# Side-chain swaps in an antibody Fv modelled against a Methylococcales prophage protein

The target was a prophage protein from Methylococcales, possibly a single domain of it.

Target sequence: MNKKPCAHEYLAATEFGQVVICKECGRVSLHLQDMSLQFSVESFIGVANTLNEAAGKIMATAQRKPTPPSLKIVKH

Starting Fv, with heavy (HC) and light (LC) chains each numbered sequentially: VH: EVQLQESGAELVRPGTSVKMSCKAAGYTFTNDFMGWVKQRPGHGLEWIGDIFLASGRVNYNEKFKGKATLTADTSSSTAYMQLSSLTSEDSALYYCARSQKESGPNFAYWGQGTLVTVSA VL: DIVMTQSPASLSASVGETVTITCRASENIDFFLTWYQQKQGKSPQLLVYNADNLEEGVPSRFSGSGSGTQFSLKINSLQPEDFGSYYCQHRYTLPMTFGTGTKLEIK

Predicted starting complex, target first:
């Protein structure tokens, strides 16, 4: 039973998931294939920051992977 | 305006393969789904699968794994579906359909359909 | 797979009437319910996404509602161009599935 209609508008949609917001109440839904998580806007931003920090560390590790030392003489 | 042009009707024999195309005219995109839907009388609409054009990542309906193969060429804005080992059950109208950002993964644009007739 | 069941399977109505078509999901799909219209001999067209959002260009006489497992599409003041078939569809889990369809006929 819904007392107030909630228009769920897309904030993002990719092959990894969907993010919608109810414009009326501000509840954010993150849908990942077979599960849906709901957040306040503040909590969603917090989760996004956590994920971004983790992604940054993963990408920095990939960039810091040592270039294999050359085992042969390389032309100048 | 986005328009999807599907390849022409196919009359084919059982046991063969067919490859159909779906070209997105007038708009190039990378962050959208292109899906394929089967329609025939008595069976309604069936989702075959979709491909995310930016990555080439494909989702298949398990029912159509091994039957359908989805590919895309983003440089030509064309998606393809190949159906293999054709039987009379594959005779149907096949739509391509495309999402757009504002409505998420929902199919906002549809091609005109490719009729496949498998002559038994 | 989530089974989408529409009722009625067919419906006759006159221009100017108001009709309601229902769609039931066999499992919870939250609000991830889409409505398509298919006019005779034409491709499907997106009407409503996320249960109650009208696609751009869709007349305001269409409205969607519902959540969980029960959904409705209401058409106020039917026009001649509204006759055809209507399908609900979900993309809550894969595979996405379509409803069984509702054919809306004149008279």

All structures and effects on binding described here were computed by a predictive model, and none was measured at the bench.

## 1. LC F32S and L94H

The first step combined LC F32S in CDR-L1 with LC L94H in CDR-L3, and predicted affinity was far lower. LC F32 had rested against target Q18 and H31, whereas L94 had no consistent partner. The variant could not be placed reliably on the target. Losing the aromatic ring was a plausible but unproven cause, and the starting design remained the incumbent.

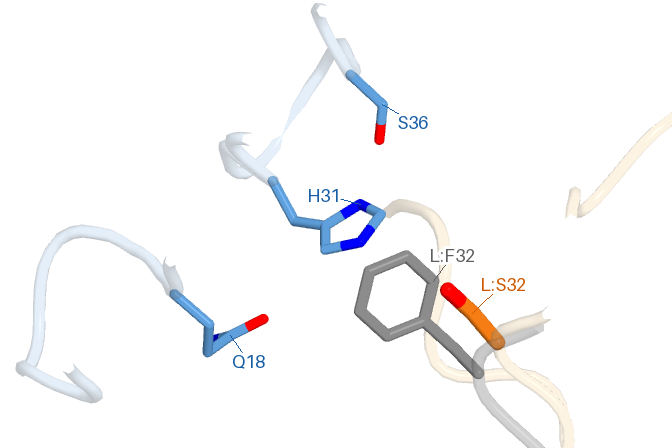
LC F32S beside target Q18, H31 and S36, with the old side chain gray, the new one orange and target residues blue. Here and below, any dashes link polar atoms that lie close in one sampled model; the text follows the consensus of the predictions, so the two can differ.

## 2. LC L94Y

With LC L94Y alone, predicted affinity was higher. The tyrosine lay against target Q33, suggesting that its longer, flat side chain reached a surface leucine had missed. Elsewhere, HC F33 gained contact with target A13, and the LC R91 backbone formed a hydrogen bond to target Q18. This design became the incumbent.

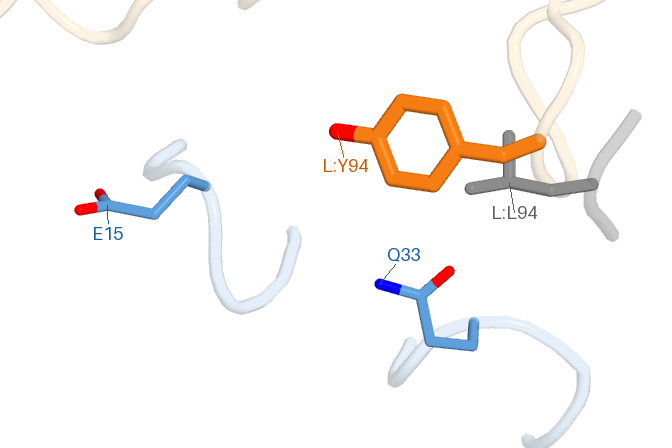
LC L94Y with target E15 and Q33.

## 3. LC M96Y

The CDR-L3 swap LC M96Y left predicted affinity essentially unchanged. Methionine had made no lasting contact, while tyrosine hydrogen-bonded to target Q33, as did the backbone of LC Y94. These bonds may only have repaid the cost of displacing water from the glutamine. The incumbent was kept.

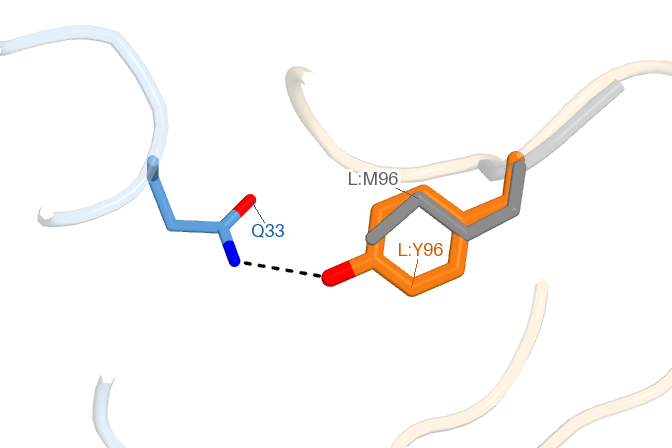
LC M96Y with target Q33.

## 4. LC D30N

LC D30N, in CDR-L1, made little difference to predicted affinity. Aspartate had only grazed target S36, and the neutral amide formed a hydrogen bond to it. An added polar contact was again insufficient, and the swap was not retained.

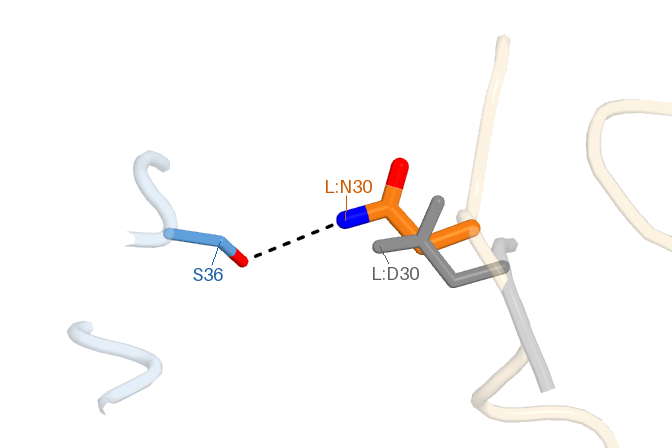
LC D30N with target S36.

## 5. LC Y49L and N50D

Pairing the framework swap LC Y49L with LC N50D in CDR-L2 gave far lower predicted affinity. Both original residues had leaned on target Y10, and LC N50 had also hydrogen-bonded to Y10 and to the backbone of target H8. No dependable complex emerged. Leucine lacks the ring and aspartate lacks the amide donor, so either could have disrupted this patch. The incumbent stood.

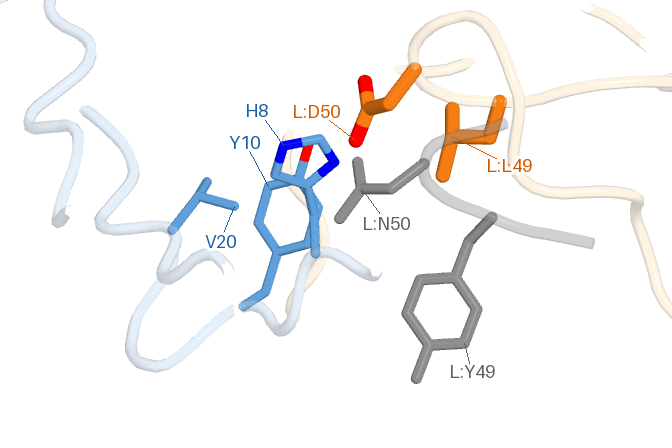
LC N50D and Y49L with target H8, Y10 and V20.

## 6. LC F32Y

Predicted affinity was lower with LC F32Y. The ring still met target Q18 and H31, but HC F33 lost contact with target A13. The added hydroxyl gained no hydrogen bond and may have disturbed a site fitted to phenylalanine, which was kept.

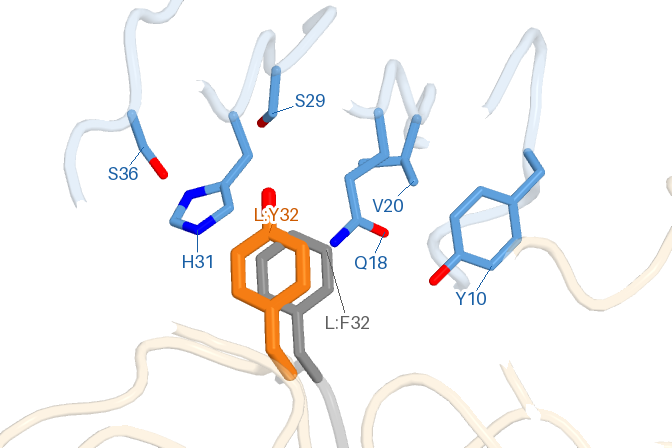
LC F32Y among target Y10, Q18, V20, S29, H31 and S36.

## 7. HC K101E with LC D30N and Y92L

This step joined HC K101E in CDR-H3 to LC D30N and Y92L, and predicted affinity fell far below the incumbent's. LC Y92 had covered target H31 and D34, bonding to H31 through its own backbone and also to the backbone of D34. HC K101 had only skimmed target Y10. The new binding mode was too uncertain to interpret. Since D30N alone had been tolerated, suspicion fell on the lost tyrosine or the charge reversal. All were discarded.

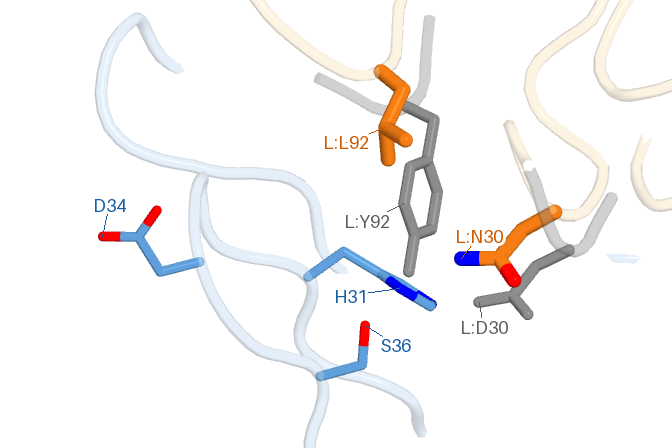
LC Y92L and D30N with target H31, D34 and S36.

## 8. HC S55N with LC F32H and N53W

HC S55N, LC F32H and LC N53W together produced far lower predicted affinity. In the incumbent, HC S55 in CDR-H2 hydrogen-bonded to target E15, LC N53 in CDR-L2 bonded to the target H8 backbone, and LC F32 lay on target Q18 and H31. The model found no convincing arrangement for the variant, so the effects of a more polar ring and bulkier side chains could not be separated. None was adopted.

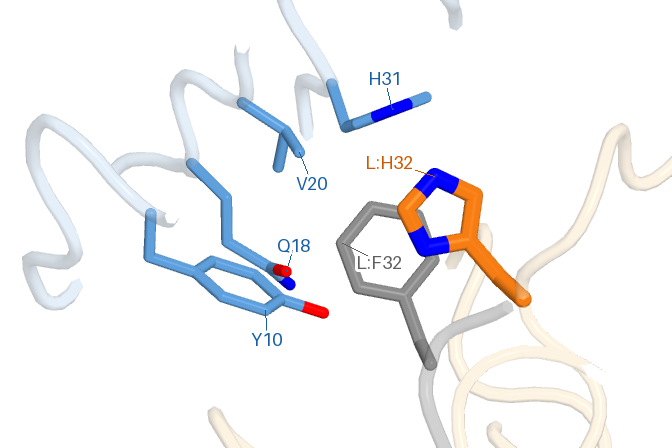
LC F32H with target Y10, Q18, V20 and H31.

## 9. HC E102K and S103V

The CDR-H3 swaps HC E102K and S103V yielded higher predicted affinity. Both positions only brushed target Y10 before and after, and LC Y92 lost its bond to the target D34 backbone, so the contacts did not explain the gain. Altered charge or loop conformation might have contributed. Both swaps entered the incumbent.

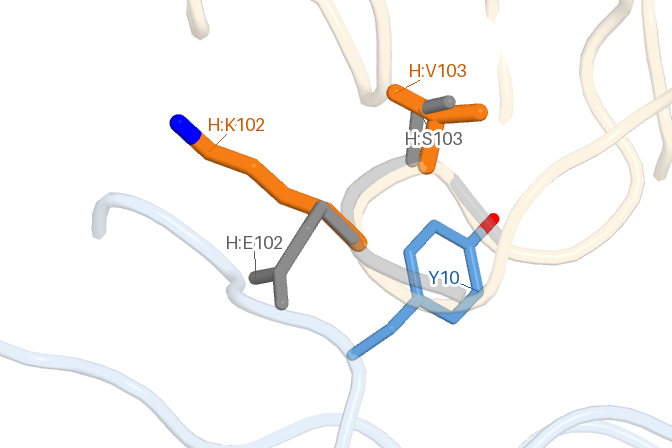
HC E102K and S103V with target Y10.

## 10. LC D52N, R91Q and M96Y

Predicted affinity was higher when LC D52N, R91Q and M96Y were introduced together. In CDR-L2, D52 had scarcely reached target C6 and A7, whereas asparagine, which can donate a hydrogen bond, engaged the C6 backbone. LC Q91 preserved arginine's main-chain bond to target Q18, and LC Y96 again bonded to target Q33. M96Y had been neutral in an earlier background, but no swap could be credited individually. All were carried forward.

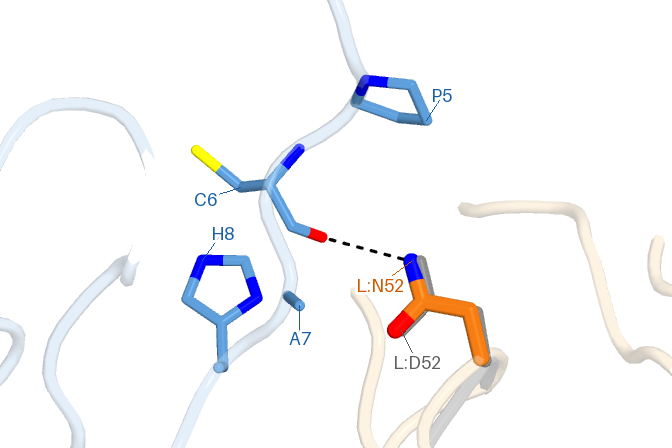
LC D52N with target P5, C6, A7 and H8.

## 11. HC S55H

HC S55H left predicted affinity about level. Histidine maintained serine's hydrogen bond to target E15 and also pressed against that residue. The position apparently accepted a larger donor without benefiting from it, and the incumbent retained serine.

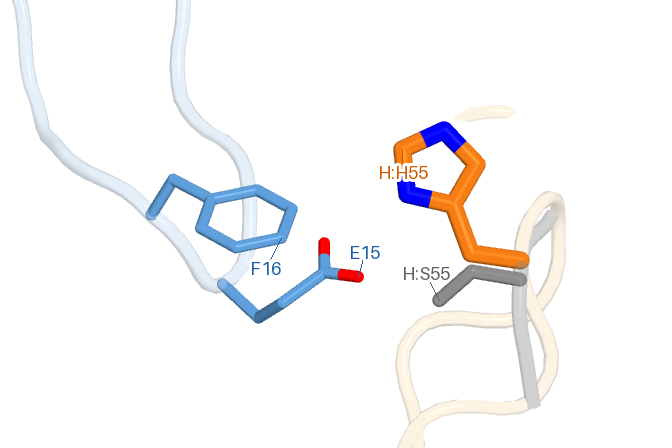
HC S55H with target E15 and F16.

## 12. HC K102L

The single swap HC K102L resulted in far lower predicted affinity. Leucine, like lysine, made only glancing contact with target Y10, so direct contacts offered no explanation. Lysine's advantage over both leucine and, possibly, glutamate might have reflected its positive charge or an effect on the loop. It stayed in place.

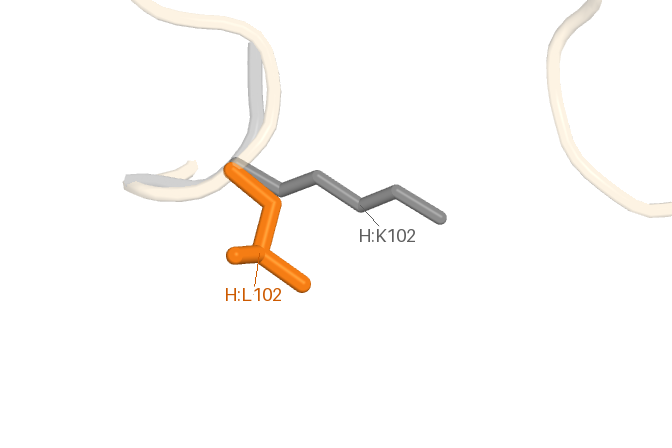
HC K102L, with the old binder laid onto the new pose and no target residue close enough to be drawn.

## 13. HC F33Y

For HC F33Y, in CDR-H1, predicted affinity was lower. Phenylalanine had spanned target A13, T14 and E15, while tyrosine retained only E15. LC F32 and Q91 also lost their contacts with target Q18, although LC Y92 regained its bond to the target D34 backbone. The hydroxyl seemed to unsettle the fit across both chains, and the incumbent was unchanged.

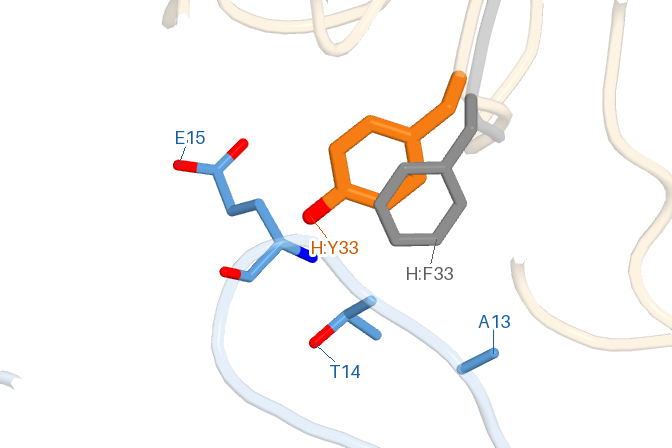
HC F33Y with target A13, T14 and E15.

## 14. LC F31Y and N52D

LC F31Y in CDR-L1, combined with the reversion LC N52D, led to lower predicted affinity. Tyrosine kept phenylalanine's contacts with target H8 and V20, but aspartate gave up the bond to the target C6 backbone. This was consistent with a useful role for asparagine, although a penalty from the hydroxyl could not be excluded. Neither swap was kept.

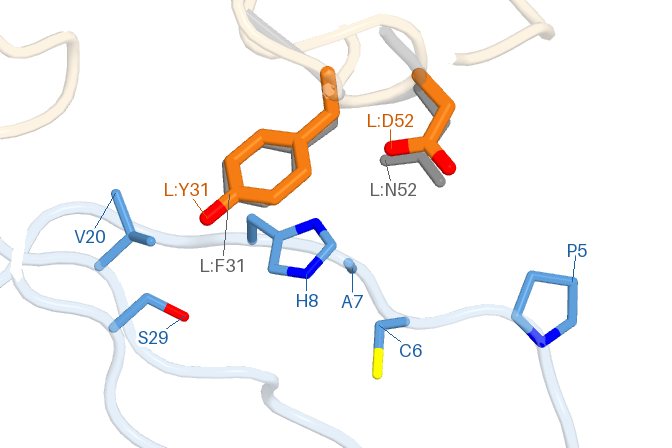
LC F31Y and N52D with target P5, C6, A7, H8, V20 and S29.

## 15. HC P105T and LC T93H

A design carrying HC P105T in CDR-H3 and LC T93H in CDR-L3 had lower predicted affinity. Proline had nestled against target Y10 and Q18, whereas threonine met only Q18. LC H93 traded threonine's hydrogen bond to target Q33 for packing against Q33 and D34. Either loss could have mattered, and the incumbent remained.

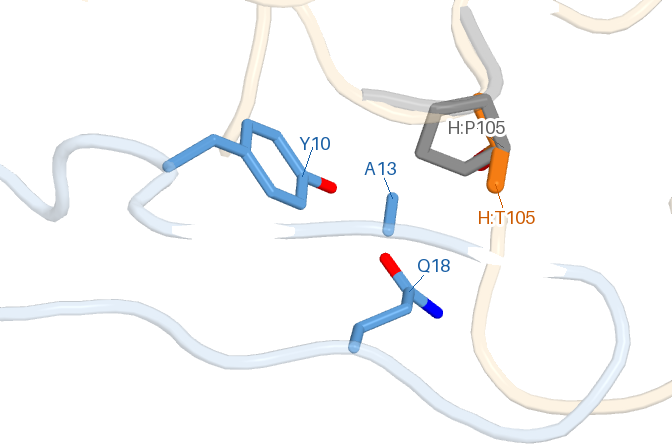
HC P105T with target Y10, A13 and Q18.

## 16. HC P105F and LC N53E

With HC P105F and LC N53E, predicted affinity was far lower. Phenylalanine also kept target Q18 but lost Y10, hinting that proline's compact, rigid ring suited this site. LC E53 still bonded to the target H8 backbone and additionally touched A7. The binder shifted, bringing LC Y92 against target S36 while HC F33 left target A13 and T14, and HC F52 left T14. The pair was rejected.

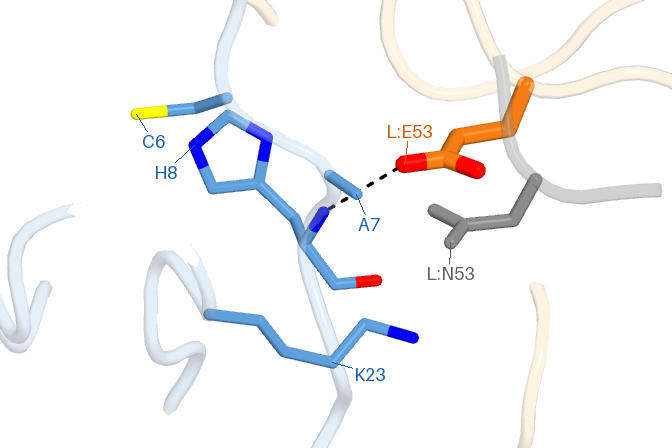
LC N53E with target C6, A7, H8 and K23.

## 17. HC F52W and LC F32V

HC F52W in CDR-H2, together with LC F32V, brought far lower predicted affinity. Tryptophan preserved the contacts with target T14 and E15, but valine reached only target H31 and no longer Q18. HC F33 lost target A13, and LC Y92 lost its main-chain bond to H31. New contacts from LC D30 to target H31 and LC Y92 to target S36 apparently did not compensate. The result fitted a need for phenylalanine at LC 32, though tryptophan's bulk may have contributed. The incumbent was retained.

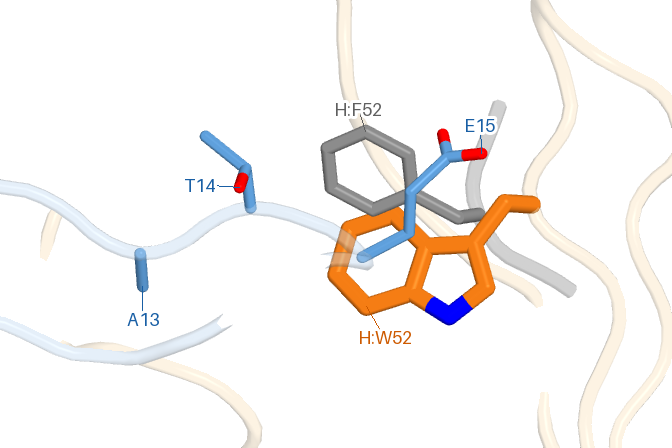
HC F52W with target A13, T14 and E15.

## The resulting design and what the predictions favored

The best design came from step 10 and carried HC E102K and S103V with LC D52N, R91Q, L94Y and M96Y. Its interface was modelled with confidence, and its predicted affinity was far higher than that of the starting Fv.

Final sequence: VH: EVQLQESGAELVRPGTSVKMSCKAAGYTFTNDFMGWVKQRPGHGLEWIGDIFLASGRVNYNEKFKGKATLTADTSSSTAYMQLSSLTSEDSALYYCARSQKKVGPNFAYWGQGTLVTVSA VL: DIVMTQSPASLSASVGETVTITCRASENIDFFLTWYQQKQGKSPQLLVYNANNLEEGVPSRFSGSGSGTQFSLKINSLQPEDFGSYYCQHQYTYPYTFGTGTKLEIK

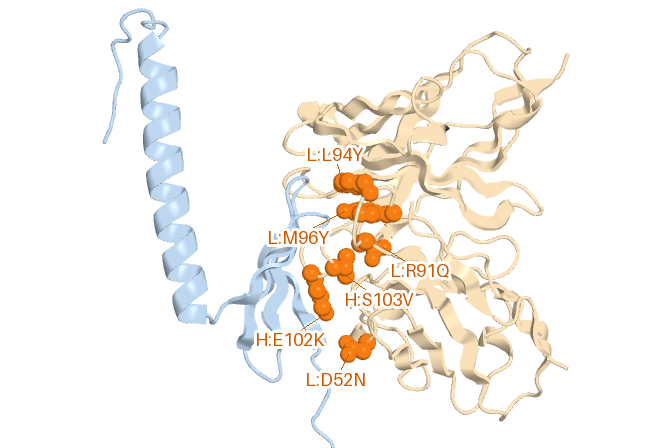
The final complex, with the target pale blue, the binder pale orange and side chains that differ from the start as orange spheres.

The predictions favored aromatic packing on the target's strands and adjoining loops. Phenylalanine suited HC 33, over target A13 to E15, and LC 32, over Q18 and H31. Tyrosine at LC 94 helped by itself, lying against target Q33. HC F52 and R57 around target E15, LC F31 on H8 and V20, LC Y92 on H31, and LC Y49 with HC P105 on Y10 completed the packing, although none was tested alone.

The favored design presented neutral amides at LC 50, 52 and 53 to the target backbone at C6 and H8, a hydrogen-bond donor at HC 55 to E15, and hydroxyls at LC 93 and 96 to Q33. Extra polar contacts alone brought no clear predicted gain. The results argued against tyrosine at HC 33 or LC 32 and against leucine in place of HC K102, despite its marginal contact. More tentatively, since these swaps came in combinations, they disfavored replacing HC P105, removing the rings at LC 32, 49 or 92, and placing acidic side chains at LC 50, 52 or 53.